# Tuning a nanobody against a bacterial DNA polymerase, one change at a time

The target is a DNA-directed DNA polymerase from Bacteria; the sequence shown may be just one domain of it.

Target: MRRQALALIEVAVVRDPGQGYELSLSYPSSGARALIPLCTFIEEWLRDLGAIVSGAGDRVFNFDERSHLQELVARTSIRGPEIVLALTEVEQARELARGNVNPQLIINGLVRNLRRRLIAT

Starting nanobody, with residues counted straight along the chain: QVQLQESGGGLVQAGGSLRLSCAAAGRISSNTVLGWFRQAPGKEREFVGTMLRSSGYTYYADSVKGRFIISRDNAKNTVYLQMNSLKPEDTAVYYCAAIIPKPGSSDEDYYWGQGTQVTVSS

This is the structural model for those sequences.
Amino acid sequence: MRRQALALIEVAVVRDPGQGYELSLSYPSSGARALIPLCTFIEEWLRDLGAIVSGAGDRVFNFDERSHLQELVARTSIRGPEIVLALTEVEQARELARGNVNPQLIINGLVRNLRRRLIAT
Amino acid sequence: QVQLQESGGGLVQAGGSLRLSCAAAGRISSNTVLGWFRQAPGKEREFVGTMLRSSGYTYYADSVKGRFIISRDNAKNTVYLQMNSLKPEDTAVYYCAAIIPKPGSSDEDYYWGQGTQVTVSS
Repeated sequence: MRRQALALIEVAVVRDPGQGYELSLSYPSSGARALIPLCTFIEEWLRDLGAIVSGAGDRVFNFDERSHLQELVARTSIRGPEIVLALTEVEQARELARGNVNPQLIINGLVRNLRRRLIAT
Repeated sequence: QVQLQESGGGLVQAGGSLRLSCAAAGRISSNTVLGWFRQAPGKEREFVGTMLRSSGYTYYADSVKGRFIISRDNAKNTVYLQMNSLKPEDTAVYYCAAIIPKPGSSDEDYYWGQGTQVTVSS
């Protein structure tokens, strides 16, 4: 799930919104609570992005992907204050998963909300 | 509704330290972002730093990074701003904010305290 979480973030910050819908279709329709570990990995990746934006990229947890995350930040111009708001969207997605909301709706909503927080104005 | 009350402002010499407090009253969820902003005379209000209440994750403006530390006391529903190595350019009214996002929406509610004056003399 660690790589699936990174892929979700990449779809969110990519400029093509149609890929968010395609990603939501790739997730199983089994119980929404299976998304809870995914949310934990997404939070970890977002904290790593925050570390890179703040100049502390040597402290990323996912060291094996540090260079990739640095390129992602440089290309997308992700802003540091928006990372905190992005984390609130992941917390909401976790709460929806606990409430057994349709998992494809959760994923599609999360991709849109992460994009809105991190990229779009 | 959330009510915020800042305290701890005052006059301090350059290089000194000061600790601001922000007491929050009302319903505060784990999804609340608590933050500090400041406004110098004749300038726009600027971001200082924020904390996600649930995890304690913080983010700081470049101008204060390494000198200011946000902390919390969940039992007292209070957030703090420890300001170290103060400079004259830190002189401003400091505002506590509570940012309550509406998940799945582009809207969030901002709640502001009335502010506390910090004056750093040279």

The structures here are computed rather than measured, and so is every effect on binding, which rests on how a structure prediction model scored the interface.

## Step 1: Asn31 to His

The first change is Asn31 to His, in the binder's CDR1. In the parent, Asn31 packs against the target's Thr88.

For binding to the target, Asn31 to His is predicted to be beneficial, and His31 joins the parent. The new side chain hydrogen-bonds to the target's Glu91 and packs against it. Histidine is polar and can carry positive charge, which probably suits an acidic neighbor. Elsewhere, the backbone of the binder's Ser105 gains a hydrogen bond to the target's Arg117.

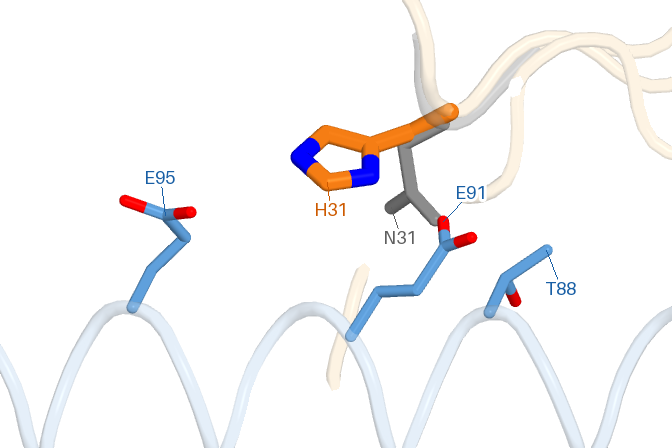
Asn31 to His, with the old side chain in gray, the new one in orange, and the target's Thr88, Glu91 and Glu95 in blue. The close-ups each come from a single predicted structure, whose polar contacts are dashed; the text counts only contacts that most of the models share.

## Step 2: Pro101 to Val, Ser105 to Arg, Glu108 to Tyr

Three changes land together in CDR3. Pro101 packs on the target's Thr88, the backbone of Ser105 hydrogen-bonds to Arg117, and Glu108 forms a salt bridge with Arg117.

When you put all three into the binder, predicted affinity for the target falls by a large margin, so the parent stays as it was. The model finds no placement it trusts, leaving no new contacts to read. Losing the negative charge of Glu108 opposite Arg117 may contribute, but the three changes can't be separated.

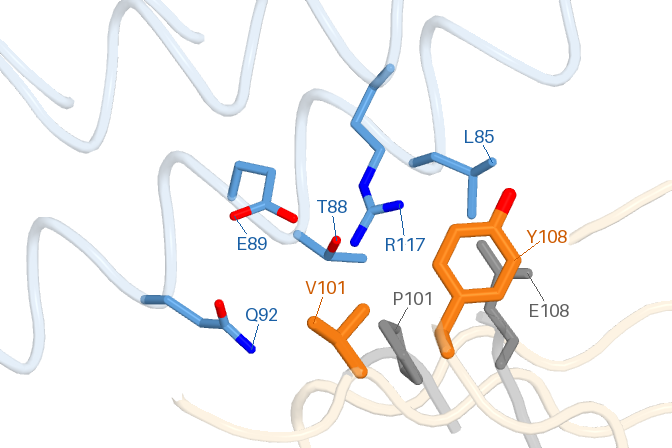
Pro101 to Val and Glu108 to Tyr, near the target's Leu85, Thr88, Glu89, Gln92 and Arg117.

## Step 3: Leu52 to Glu

Leu52 sits in CDR2, where it packs on the target's Leu87 and Glu91. This change swaps it for glutamate.

Here's the takeaway for Leu52 to Glu: predicted binding deteriorates severely, and the parent keeps Leu52. The complex no longer has a dependable modelled arrangement. The likely problem is charge: glutamate brings a negative group to a spot shared by greasy Leu87 and negatively charged Glu91.

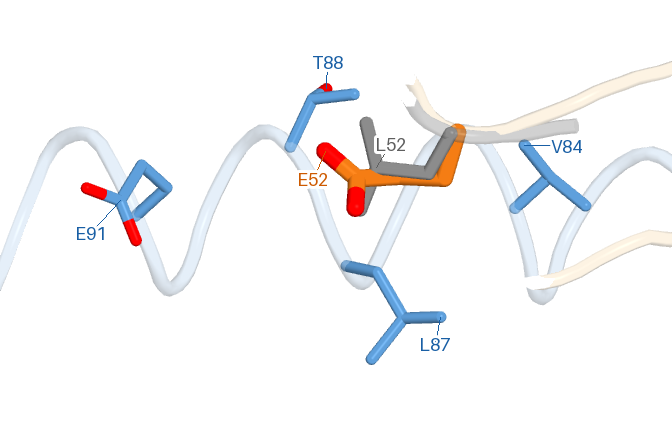
Leu52 to Glu, with the target's Val84, Leu87, Thr88 and Glu91.

## Step 4: Tyr57 to Trp

Tyr57, also in CDR2, packs on four target residues: Arg47, Ile83, Val84 and Leu87. The change replaces one aromatic side chain with a larger one.

For binding to the target, Tyr57 to Trp is predicted to be strongly harmful, so Tyr57 stays in the parent. Again the model can't settle on a reliable pose. Tryptophan is still aromatic, so its extra bulk is the likelier culprit.

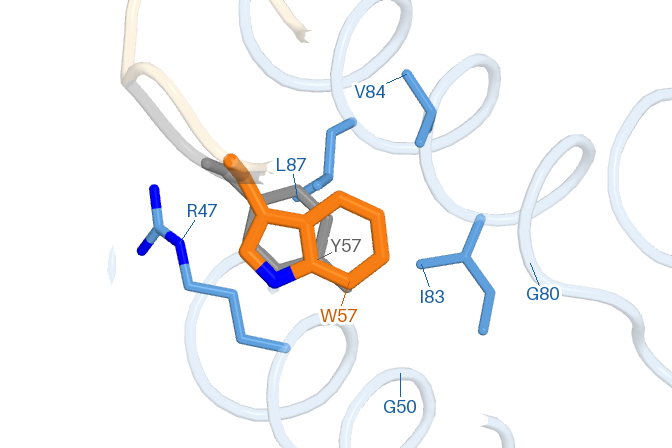
Tyr57 to Trp, beside the target's Arg47, Gly50, Gly80, Ile83, Val84 and Leu87.

## Step 5: Glu108 to Asp

Glu108 in CDR3 forms a salt bridge with the target's Arg117. Aspartate carries the same charge on a shorter side chain.

When you put Glu108 to Asp into the binder, predicted affinity for the target rises by a large margin, and Asp108 enters the parent. The salt bridge to Arg117 remains. Nearby, the backbone of Gly104 hydrogen-bonds to the target's Glu89, while Ser106 loses its packing on Arg116. The shorter acid may simply fit better, though these contacts don't fully explain so large a gain.

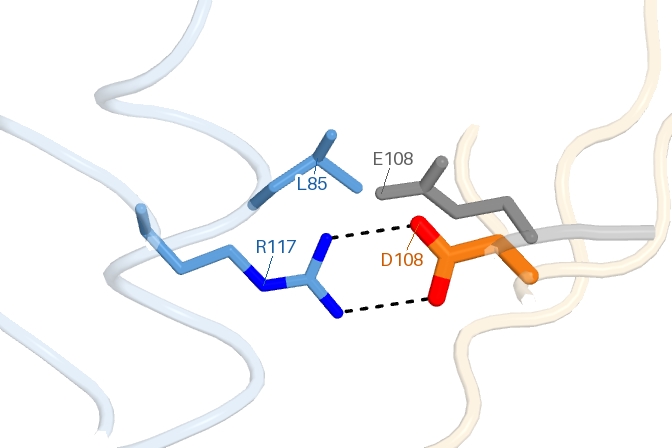
Glu108 to Asp, facing the target's Leu85 and Arg117.

## Step 6: Thr50 to Leu

Thr50 in CDR2 only grazes the target's Val84. Leucine is larger and fully nonpolar.

Here's the takeaway for Thr50 to Leu: predicted binding holds about steady, and the parent keeps Thr50. Leu50 does pack on the target's Pro81 and Val84, a natural match for a greasy side chain. However, the binder's Tyr57 loses its packing on Ile83, and the gain and loss may offset each other.

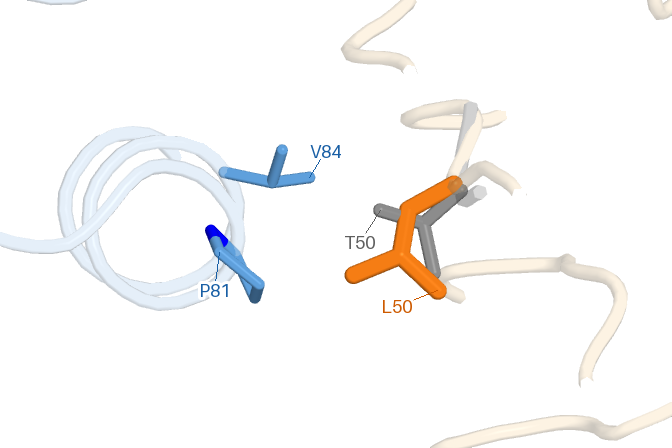
Thr50 to Leu, next to the target's Pro81 and Val84.

## Step 7: Thr50 to Val

The same position now takes valine, which is nonpolar but smaller than leucine. The parent's Thr50 still has just a light brush with the target's Val84.

For binding to the target, Thr50 to Val is predicted to be harmful, and Thr50 stays. Val50 packs on Val84, yet the score drops. The contacts don't explain why.

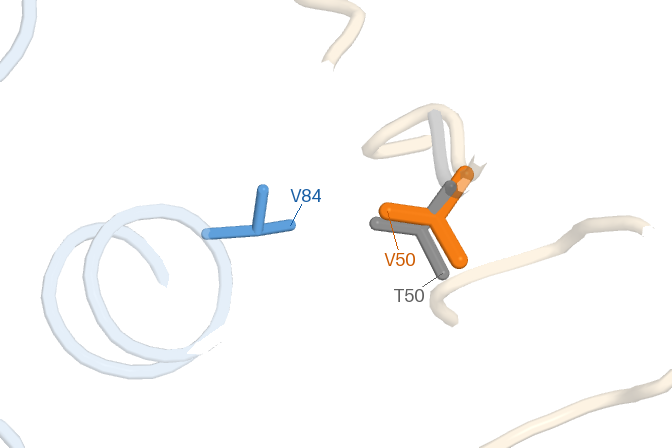
Thr50 to Val, with the target's Val84.

## Step 8: Gly104 to Gln

Gly104 in CDR3 has no side chain to offer, but its backbone hydrogen-bonds to the target's Glu89. This change gives the position a long, polar side chain.

When you put Gly104 to Gln into the binder, predicted affinity for the target falls, and the parent keeps glycine. Gln104 holds no lasting contact with the target, and the backbone bond to Glu89 is gone. The added bulk probably disturbs a spot that suited a bare backbone.

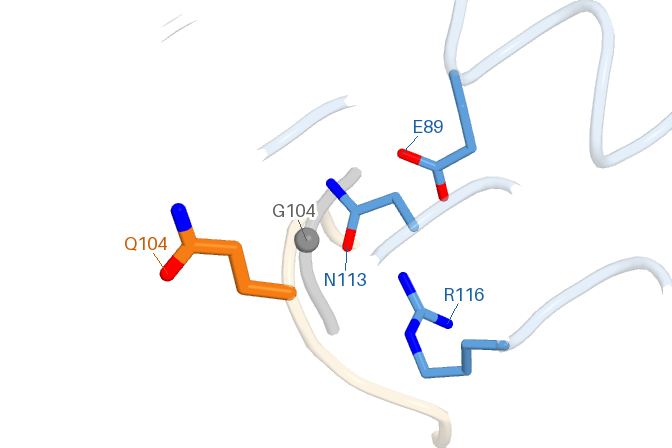
Gly104 to Gln, near the target's Glu89, Asn113 and Arg116.

## Step 9: Ser54 to Thr

Ser54 in CDR2 hydrogen-bonds to the target's Glu91. Threonine keeps the hydroxyl and adds a methyl group.

Here's the takeaway for Ser54 to Thr: predicted binding deteriorates, and Ser54 remains in the parent. Thr54 keeps the hydrogen bond and also packs on Glu91, but the backbone bond from the binder's Gly104 to Glu89 disappears. The extra size may cost more than the added packing returns.

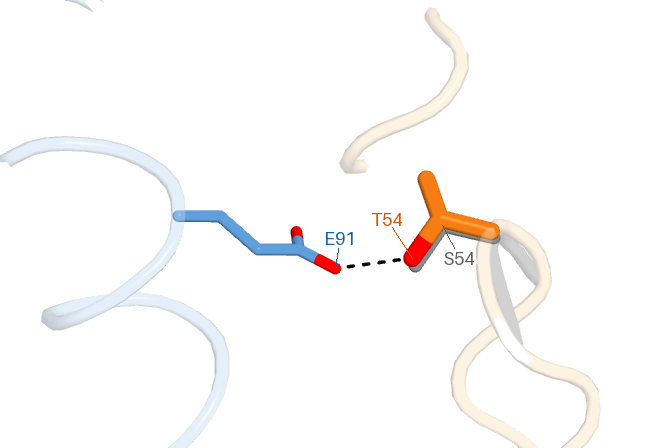
Ser54 to Thr, against the target's Glu91.

## Step 10: Ser106 to Asn

Ser106 in CDR3 lies at the edge of the interface, with slight contact to the target's Arg116. Asparagine is also polar, but larger.

For binding to the target, Ser106 to Asn is predicted to be more or less inconsequential, so the parent is unchanged. Asn106 packs properly on Arg116, but that uncharged contact seems to add little.

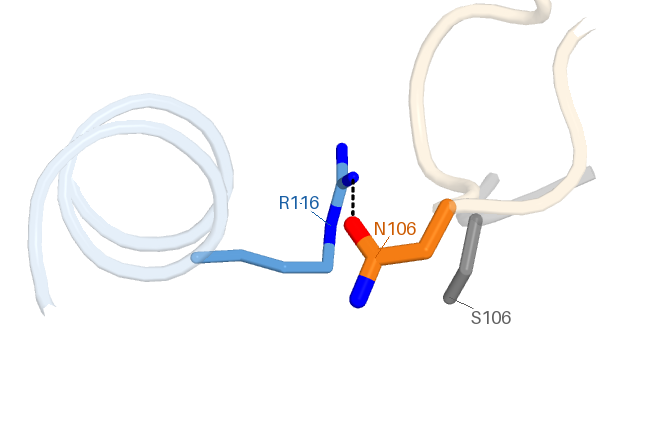
Ser106 to Asn, beside the target's Arg116.

## Step 11: Leu52 to Tyr, Gly104 to Asn, Ser105 to Glu

Three changes arrive together. Leu52 packs on the target's Leu87 and Glu91, while the backbones of Gly104 and Ser105 hydrogen-bond to Glu89 and Arg116.

When you put this trio into the binder, predicted affinity for the target falls steeply, and the parent stands. Tyr52 packs on Leu87, Thr88 and Glu91; Asn104 hydrogen-bonds to Arg112 and Asn113; and Glu105 keeps the backbone bond to Arg116. Meanwhile, the binder's His31 and Ser54 both lose their hydrogen bonds to Glu91. Those losses may outweigh the new contacts, but no single change can be blamed.

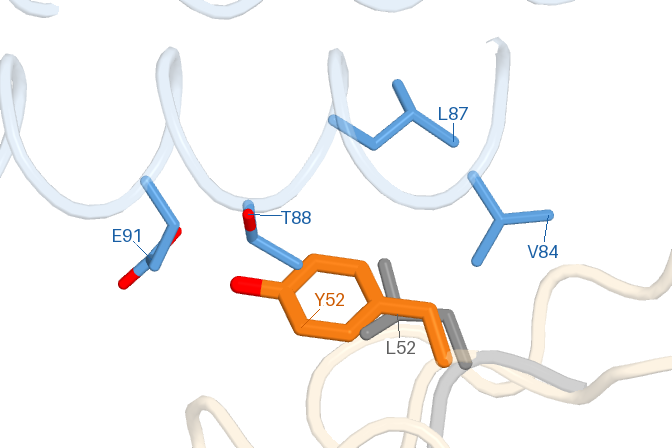
Leu52 to Tyr, with the target's Val84, Leu87, Thr88 and Glu91.

## Step 12: Asp108 to Gly

Asp108 holds the salt bridge to the target's Arg117. Glycine removes the side chain entirely.

Here's the takeaway for Asp108 to Gly: predicted binding deteriorates dramatically, and Asp108 stays. The model offers no pose worth relying on. Without a side chain, the position can no longer pair with Arg117, which is the probable reason.

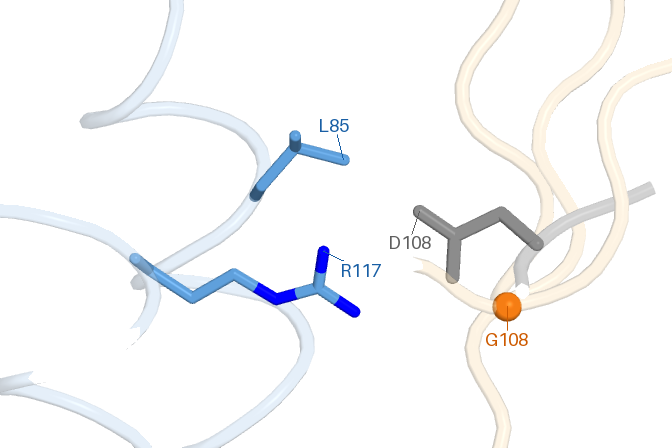
Asp108 to Gly, opposite the target's Leu85 and Arg117.

## Step 13: Leu52 to Phe

Leu52 changes again, this time alone and to a nonpolar aromatic. The parent's leucine packs on the target's Leu87 and Glu91.

For binding to the target, Leu52 to Phe is predicted to be severely harmful, and leucine stays. The modelled complex loses its trustworthy placement. Phenylalanine is as greasy as the site could ask for, so its size or shape is the more likely obstacle.

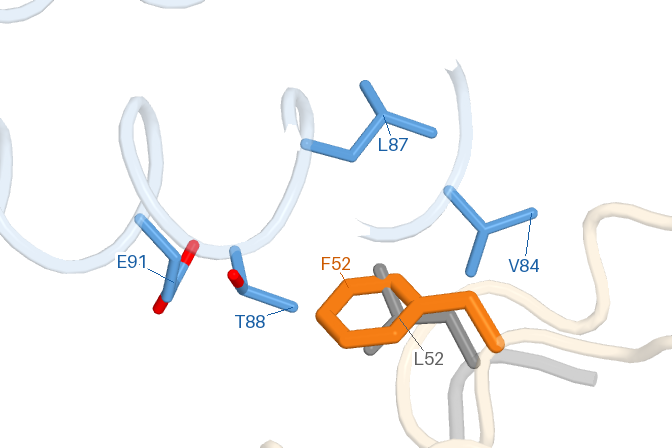
Leu52 to Phe, near the target's Val84, Leu87, Thr88 and Glu91.

## Step 14: Thr50 to Leu, Ser106 to Gly, Asp108 to Tyr

Thr50 and Ser106 make only light contact with the target's Val84 and Arg116, respectively, while Asp108 forms the salt bridge with Arg117. All three change at once.

When you put the set into the binder, predicted affinity for the target rises, and all three changes enter the parent. Tyr108 gives up the salt bridge but packs on Leu85 and Arg117, and hydrogen-bonds to Thr88, Glu89 and the backbone of Leu85. Leu50 packs on Pro81 and Val84, while Gly106 touches the target only lightly. Tyrosine's mix of ring and hydroxyl plausibly suits this mixed surface, but the gain belongs to the set. Leu50 alone made little difference in step 6.

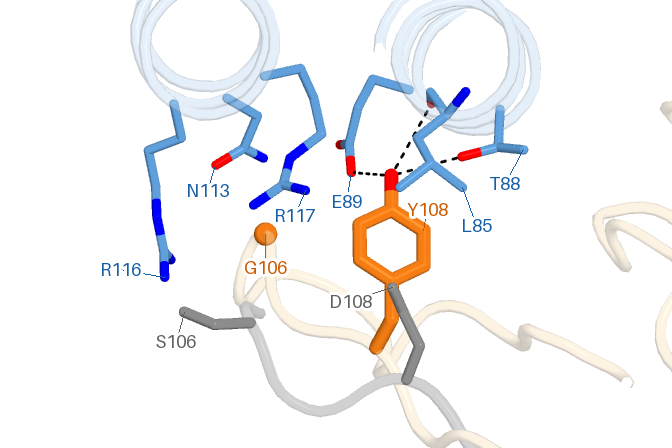
Asp108 to Tyr and Ser106 to Gly, with the target's Leu85, Thr88, Glu89, Asn113, Arg116 and Arg117.

## Step 15: Tyr57 to Ser, Tyr59 to Phe, Tyr108 to Asn

Three tyrosines change together. Tyr57 packs on the target's Arg47, Ile83, Val84 and Leu87; Tyr59 packs on Ser54, Gly80 and Pro81; and Tyr108 has the contacts gained in the previous step.

Here's the takeaway for this trio: predicted binding deteriorates badly, and the parent keeps its tyrosines. Ser57 barely reaches Arg47, Phe59 packs on the target's Gly50 and Gly80, and Asn108 packs on Leu85 and hydrogen-bonds to Arg117. Lost aromatic surface is a reasonable explanation, though the three effects can't be divided.

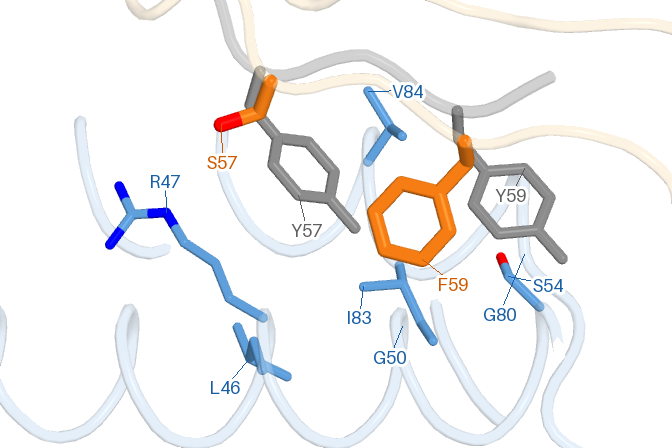
Tyr57 to Ser and Tyr59 to Phe, around the target's Leu46, Arg47, Gly50, Ser54, Gly80, Ile83 and Val84.

## Step 16: Ser105 to Thr

Ser105 in CDR3 reaches the target's Arg116 through a backbone hydrogen bond. Threonine adds a little bulk.

For binding to the target, Ser105 to Thr is predicted to be roughly inconsequential, so serine stays. The same backbone bond to Arg116 persists, which fits a position whose side chain isn't making the listed contact.

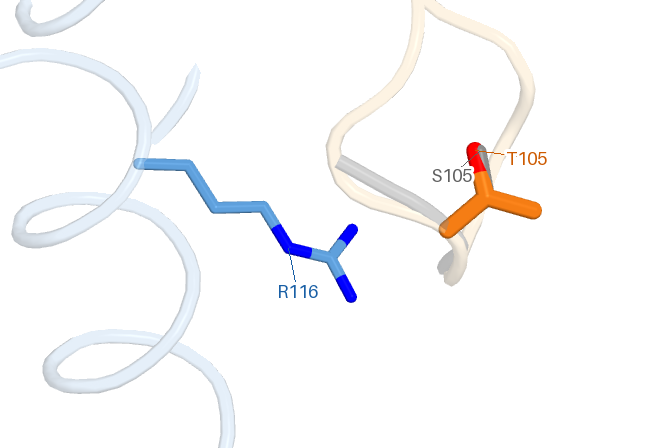
Ser105 to Thr, by the target's Arg116.

## The design that comes out ahead

The best design is the parent from step 14, carrying His31, Leu50, Gly106 and Tyr108. It is predicted to bind far better than the starting nanobody.

Final nanobody: QVQLQESGGGLVQAGGSLRLSCAAAGRISSHTVLGWFRQAPGKEREFVGLMLRSSGYTYYADSVKGRFIISRDNAKNTVYLQMNSLKPEDTAVYYCAAIIPKPGSGDYDYYWGQGTQVTVSS

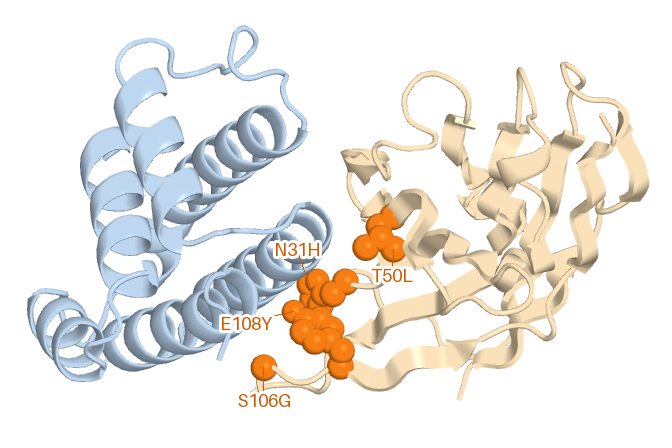
The whole final complex, with the target in pale blue, the binder in pale orange, and side chains that differ from the start as orange spheres.

## What this target wants from a binder

The predictions favor a compact, greasy center in CDR2. Leu52 should stay leucine: glutamate and phenylalanine each fail badly there, and tyrosine fails in company. Tyr57 looks equally demanding, since tryptophan is strongly disfavored and serine appears only in a losing set. At position 50, leucine is tolerated and belongs to the best design, while valine is disfavored.

Around that center, the target's Glu91 favors small or polar partners: His31, and Ser54 rather than threonine. Avoid placing negative charge beside it.

In CDR3, position 108 needs a side chain that engages the target. Aspartate beats glutamate, and glycine fails. Tyrosine succeeds alongside Leu50 and Gly106 but fails in a different set, so its value may depend on its surroundings. Gly104 is best left without a side chain, as glutamine hurts and asparagine appears only in a losing trio. Positions 105 and 106 are more forgiving of small or uncharged changes, so they offer less to gain. Above all, the predictions favor side chains that fit over side chains that merely add contacts.